Flagellin is the protein that builds the filament of the bacterial flagellum.

Target sequence: MRINTNIAGMYSVQALQRNQASQQKNLERLSSGKRINSAADDAAGAAVASQMTTQIKGMKVASRNASDGISLAQTADGALYSVDSILQRMREISLQSKNGTYSTSDRGNLDAEYQLLLEEITKVATTTSFNGVNLLDGSSPNLTLQIGNESAETMTINLSNVTLASLGLNGSDITDVANSTAALTAIDGALKTVQTARANFGAYQNRLEYTIDNLGTTATNLSAARSRIEDADMAEASSDSARDKVLSQSAIAMLTQANQNPQMIMQLLQQ

Starting binder, an 80-residue minibinder: SSKRGKIIIPALLELLEPFVQQKRALEKNKKDGDEPVEVIIKRMQNLIKFAKSLIAMVLKFFGDDGDAEEVEKKIKKILS

Folding the sequences together gives this model.
Amino acid sequence: MRINTNIAGMYSVQALQRNQASQQKNLERLSSGKRINSAADDAAGAAVASQMTTQIKGMKVASRNASDGISLAQTADGALYSVDSILQRMREISLQSKNGTYSTSDRGNLDAEYQLLLEEITKVATTTSFNGVNLLDGSSPNLTLQIGNESAETMTINLSNVTLASLGLNGSDITDVANSTAALTAIDGALKTVQTARANFGAYQNRLEYTIDNLGTTATNLSAARSRIEDADMAEASSDSARDKVLSQSAIAMLTQANQNPQMIMQLLQQ
Amino acid sequence: SSKRGKIIIPALLELLEPFVQQKRALEKNKKDGDEPVEVIIKRMQNLIKFAKSLIAMVLKFFGDDGDAEEVEKKIKKILS
């Protein structure tokens, strides 16, 4: 009977076309519909990874800012070392000028050096800068460093003022014994101020190094956790793809065998 | 629920625990006016909040009610 033979052939062709369309839809769902459930999973996993990346990048910037703070503190300390050396020389010649065996002419020559040393302190105080910020002239009492990802994760560095006015050395001279005695007192006070400032900048360097170490350890821990989350996404996607291939190959094998039994094909398609 | 959730949540709990332990250690040894220690304590507090928010997000999308209860017990133990 012509119709029965053609109908059986049409069922086989329709079944194969239906499986190809179903496999195409499964591949599109593997791309988009697995991506809808994997898009919720991928969106959550991607959002977790993205938020970790934001933390890690912020910590890298914070570490760079802390390193800039160390460089700033080292610049200030280097300048303060020069000021300390100048003050030590000023103290030496003040002791000489205090000695009763010196003439007025001898003290005048010592004072000429003393006045040049005062000018050198002013030069250091007014020219010491980091990235255009004056550190030691009192123009900025402090600087705030952003050393974390959150706005409250900051460190304030108190800057020192080593101008002659701040050191108590304005108008100081060593032209006589009385002035030399006053100069020694002022220089001793200035040395204490400079040495305290150096200790403070040293403490800031140590604190910034500790912060850098913590930022580095934290960034490493976040990177490791993010890599584990990213590796989990890759393993899940790869496993799902392999599972779908096995199901498709099994379905093709069953359809090939069921090519002799159209009713068995109908049962498989109902799954 | 998903294989991802079963991997991601333990990784986030392993991330959370060091932050809590470091925060405690710093608070125990904190001295008055130790500004850098206070900044790191604040960073640990912010990272604890961050890790907890990620766990909550993962539980919302991947976990079931039983998993969420078990995870909350683990967080409570870490924080205690």

The site was mostly helical, running along target residues Asp41 to Met59 and Arg207 to Glu236, with a loop and strand from Ile147 to Thr156 alongside. The binder lay against it with its first two helices. All structures and binding effects described here were computed, and none was measured.

Round 1 tried F50D, and predicted affinity decreased sharply. Phe50, on the binder's second helix, had rested against the target's Gln51, Met52 and Gln55, whereas the aspartate variant could not be placed reliably. A short, charged side chain probably covered little of that surface and was costly to strip of water.

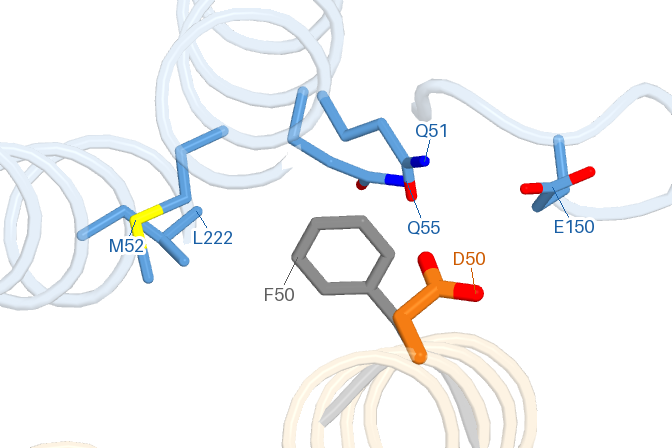
F50D overlaid on the earlier pose near Gln51, Met52 and Gln55, with the old side chain gray, the new one orange and target residues blue. In every panel, a dashed line is a polar contact in that particular model; only those that persist from model to model count as bonds in the text.

Round 2, E14R+F19E+M57I, brought a large predicted loss. On the first helix, Glu14 had formed a salt bridge with the target's Arg228 and Phe19 had lain against Thr218. Met57, on the second, only grazed the stretch from Ala44 to Gln51. No dependable pose emerged. Facing Arg228 with another arginine and replacing a ring with a charge were both plausible causes, but neither was tested alone.

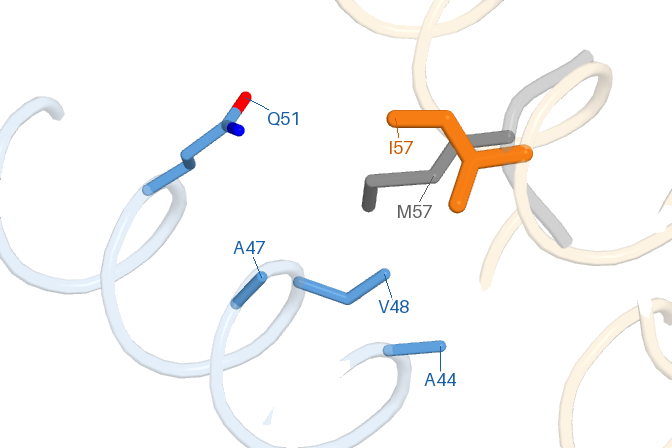
M57I superimposed on the earlier pose, beside target residues Ala44, Ala47, Val48 and Gln51.

With E35L in round 3, predicted affinity was essentially unchanged. Glu35, on the second helix, had brushed the target's Thr154 and Thr156, and leucine just reached Arg207 instead. Neither engaged the target closely, so the starting design remained the current lead.

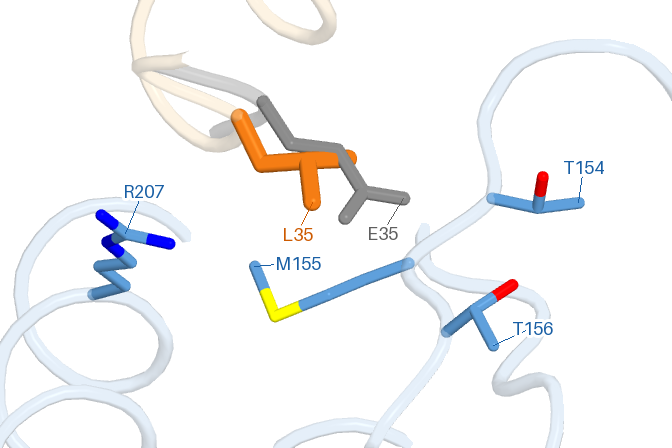
E35L with target residues Thr154, Thr156 and Arg207.

The round 4 variant, V39I+R43S, was predicted to bind far more weakly. Binder Val39 had sat against the target's Ile147 and Glu153. One turn along, Arg43 had formed a salt bridge with Glu153, hydrogen-bonded to Asn214 and the Ile147 backbone, and leaned on Leu215. The variant had no convincing placement. Serine is too short to span that network, which made it the likelier culprit, although the isoleucine may have contributed.

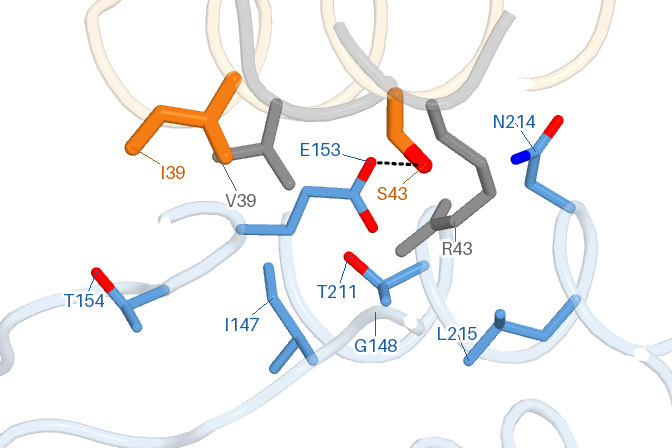
V39I+R43S among target residues Ile147, Glu153, Asn214 and Leu215.

In round 5, F50N underperformed badly in silico, again leaving the pose uncertain. Asparagine is about the size of aspartate but neutral, so charge alone could not explain round 1. The target patch of Gln51, Met52 and Gln55 seemed to need a broad, largely nonpolar partner.

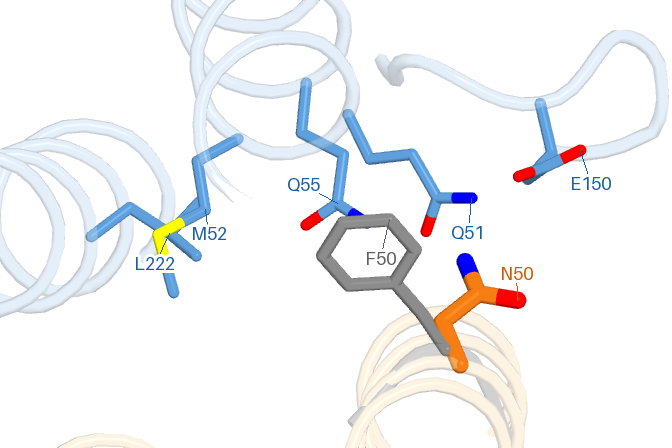
F50N beside target residues Gln51, Met52 and Gln55.

Round 6 combined V39L+L54Y, and the predicted effect was strongly negative. Besides altering Val39 next to the target's Ile147 and Glu153, it replaced binder Leu54, which had nestled against Val48, Gln51 and Met52. No trustworthy complex resulted. Both swaps added bulk at existing contacts, so crowding at either was a reasonable guess.

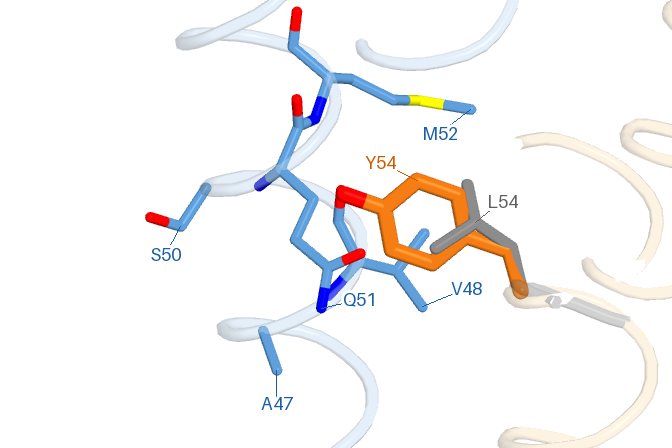
L54Y laid onto the earlier pose, near target residues Val48, Gln51 and Met52.

For L15H+L26M in round 7, predicted affinity fell steeply. Leu15, on the first helix, had fitted against the target's Asn221, Leu222 and Ala225, while Leu26 only skimmed Tyr210. The variant's position was unresolved. I suspected the polar histidine ring on that mostly nonpolar patch, though the two swaps were not separated.

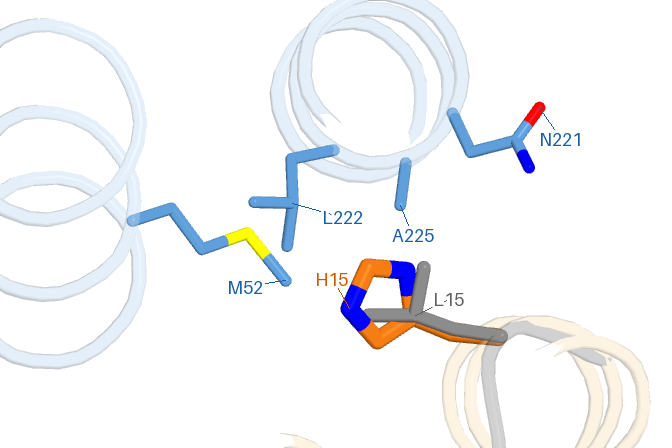
L15H overlaid on the earlier pose, facing target residues Asn221, Leu222 and Ala225.

Round 8, P36V+I40H, gave no clear predicted gain or loss. On the second helix, valine kept Pro36's contact with the target's Arg207 and added Met155. Histidine stayed on Tyr210, as Ile40 had, but traded Asn214 for Thr211. Elsewhere, binder Leu47 picked up Thr218 and binder Gln22 lost its hydrogen bond to Asn214. These changes may have offset each other, and neither swap was kept.

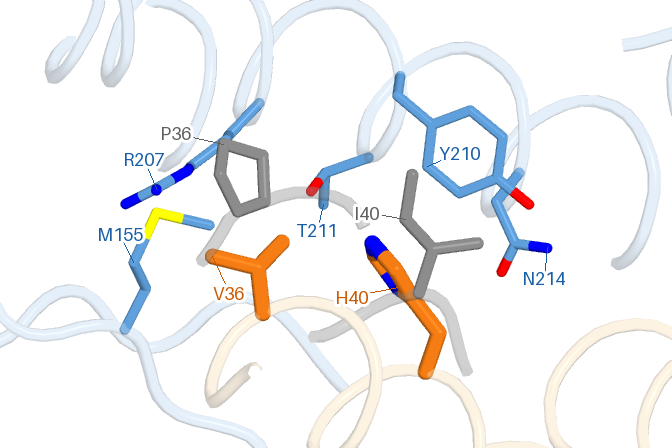
P36V+I40H with target residues Met155, Arg207, Tyr210, Thr211 and Asn214.

Round 9 tested I40Y, at a heavy predicted loss. Tyrosine lay against the target's Tyr210 and Thr211 and hydrogen-bonded to Thr211 and the Arg207 backbone, and binder Leu47 again reached Thr218. However, position 40 no longer touched Asn214, and binder Val39 came off Glu153. The contacts did not readily explain so large a drop. Perhaps the ring disturbed the fit of its helix more than the new bonds could repay.

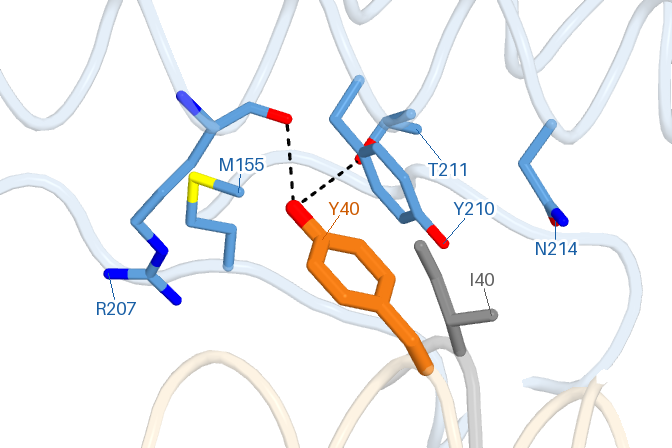
I40Y beside target residues Arg207, Tyr210, Thr211 and Asn214.

In round 10, I7T+E14D+R43S was predicted to bind much more weakly. Thr7 kept the contact with the target's Ala232, and Asp14 kept the salt bridge to Arg228. Ser43 still touched and hydrogen-bonded to Glu153, but lost the arginine's salt bridge and its links to Ile147, Asn214 and Leu215. The binder shifted, gaining first-helix contacts with Thr217, Thr218 and Asn221 while losing others, including the one between its Phe50 and Met52. Together with round 4, this pointed toward Arg43 as an anchor, without isolating it.

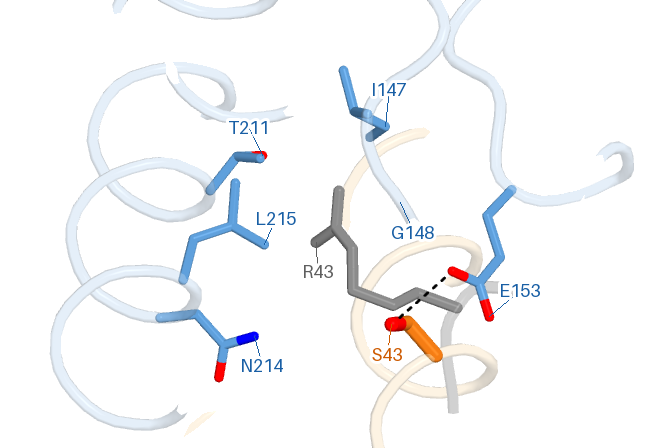
R43S among target residues Ile147, Glu153, Asn214 and Leu215.

Round 11 took P36V alone, and predicted affinity increased. Valine again reached the target's Met155 as well as Arg207, and binder Arg43 gained a hydrogen bond to Thr211. The branched nonpolar side chain probably suited the methionine, and in hindsight His40 had likely cancelled that benefit in round 8. This variant became the current lead.

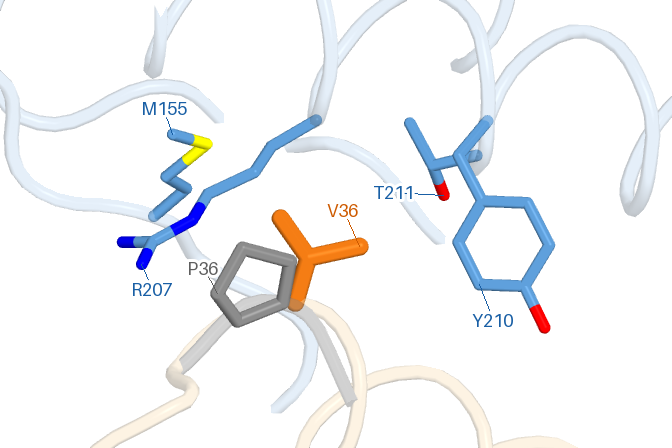
P36V with target residues Met155, Arg207 and Thr211.

Round 12 added N46R+F50W, which outperformed the current lead in silico. Binder Asn46 had touched the target's Glu150 and hydrogen-bonded to Glu153; arginine formed salt bridges with both and a hydrogen bond to Gln55. Tryptophan retained the phenylalanine's contacts, extended to Leu222 and hydrogen-bonded to Gln51. The binder's Ile8 and Pro18 gained some packing, while its Leu54 and Met57 gave some up. A positive charge suited the acidic loop, and a larger ring fitted the lesson of rounds 1 and 5, but the credit could not be divided. Both swaps were carried forward.

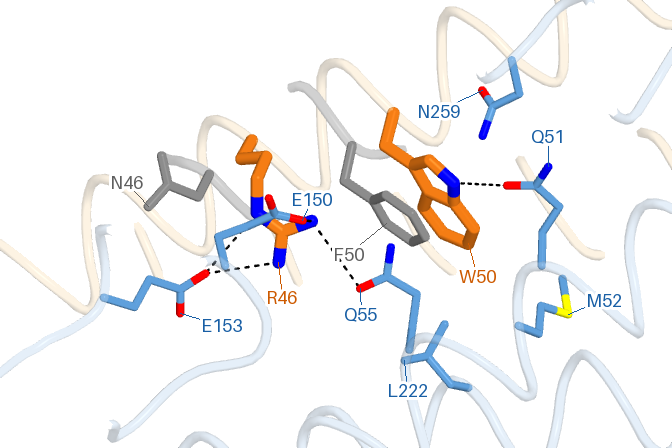
N46R+F50W with target residues Gln51, Met52, Gln55, Glu150, Glu153 and Leu222.

The predicted effect of M57Q in round 13 was neutral. Neither methionine nor glutamine made lasting contact with the target, which probably explained the indifference. Nearby, binder Phe61 gained a contact with Ala44 and binder Phe62 lost one with Ala40. The current lead kept Met57.

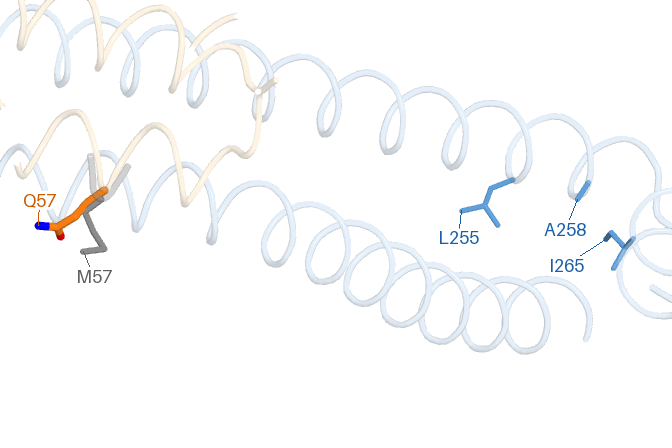
M57Q with target residues Leu255, Ala258 and Ile265.

Round 14, K3N+L15D, produced a large decrease in predicted affinity. Binder Lys3 had been only marginally in contact with the target's Asp41 and Glu236, whereas Leu15 had sat firmly on Asn221, Leu222 and Ala225. The variant could not be positioned with any certainty. As in round 7, a polar replacement for Leu15 was the natural suspect, though again it did not come alone.

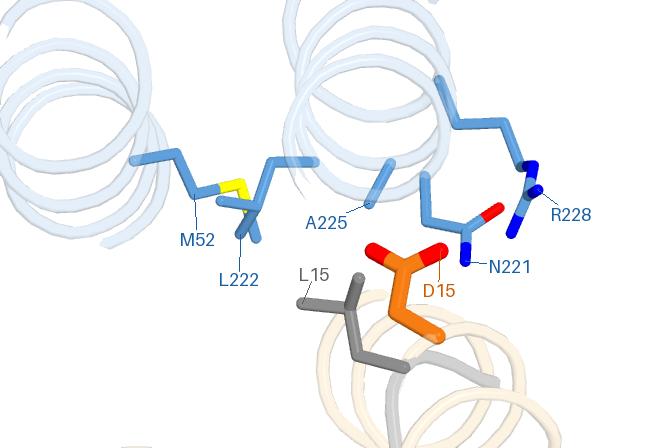
L15D superimposed on the earlier pose, near target residues Asn221, Leu222 and Ala225.

In round 15, L12W+V37M+R46M fell far short of the current lead in silico, with no reliable pose. Binder Leu12 had lightly touched the target's Val48 and Met52, and binder Val37 had just reached Tyr210, so larger side chains there may have lacked room. Methionine at 46 also could not reproduce the arginine's salt bridges to Glu150 and Glu153. Any of these swaps could have mattered.

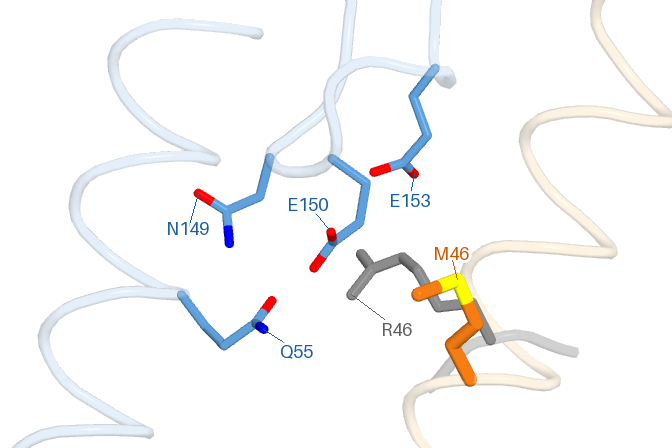
R46M beside target residues Gln55, Glu150 and Glu153.

Round 16 introduced P10S+L26Y+E72K, for a predicted gain. None of the replaced residues had been in steady contact with the target. On the first helix, Ser10 now hydrogen-bonded to the target's Arg228, while Tyr26 lay against Tyr210 and Asn214 and hydrogen-bonded to the Tyr210 backbone. Lys72, on the third helix, stayed clear of the interface, and binder Phe62 lost its contact with Ala40. The new first-helix interactions offered the simplest explanation, though no swap was isolated. The whole set was kept.

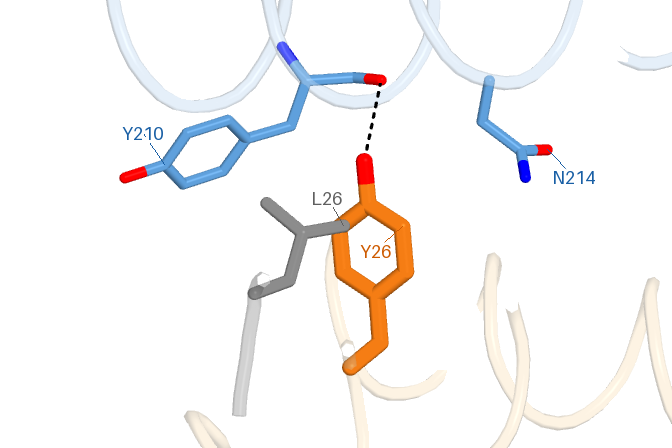
L26Y with target residues Tyr210 and Asn214.

That variant was the best of the run. It carried P10S+L26Y+P36V+N46R+F50W+E72K, had a confidently modelled interface, and was predicted to bind far more tightly than the starting design.

Final sequence: SSKRGKIIISALLELLEPFVQQKRAYEKNKKDGDEVVEVIIKRMQRLIKWAKSLIAMVLKFFGDDGDAEEVKKKIKKILS

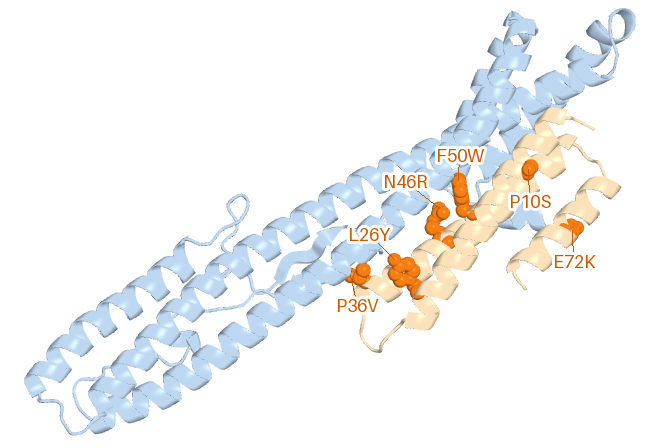
The whole final complex, with the target pale blue, the binder pale orange and side chains that differ from the start as orange spheres.

The predictions favored a large aromatic at binder position 50, over the target's Gln51, Met52 and Gln55, and valine at 36, against Met155 and Arg207. They also favored keeping aliphatic side chains at binder positions 15, 39, 40 and 54, although of these only 40 was varied alone. Around that packing, the best design matched the target's charges: binder Arg43 with Glu153, binder Arg46 with Glu150, and binder Glu14 with Arg228. On the first helix, serine at 10 and tyrosine at 26 were favored as part of a set, reaching Arg228 and Tyr210.

The clearest things to avoid, by these predictions, were small polar residues at 50 and tyrosine at 40, despite its extra hydrogen bonds. Combined swaps also argued against polar residues at 15 and against shortening Arg43. Changes at the loosely engaged positions 35 and 57 made little predicted difference on their own.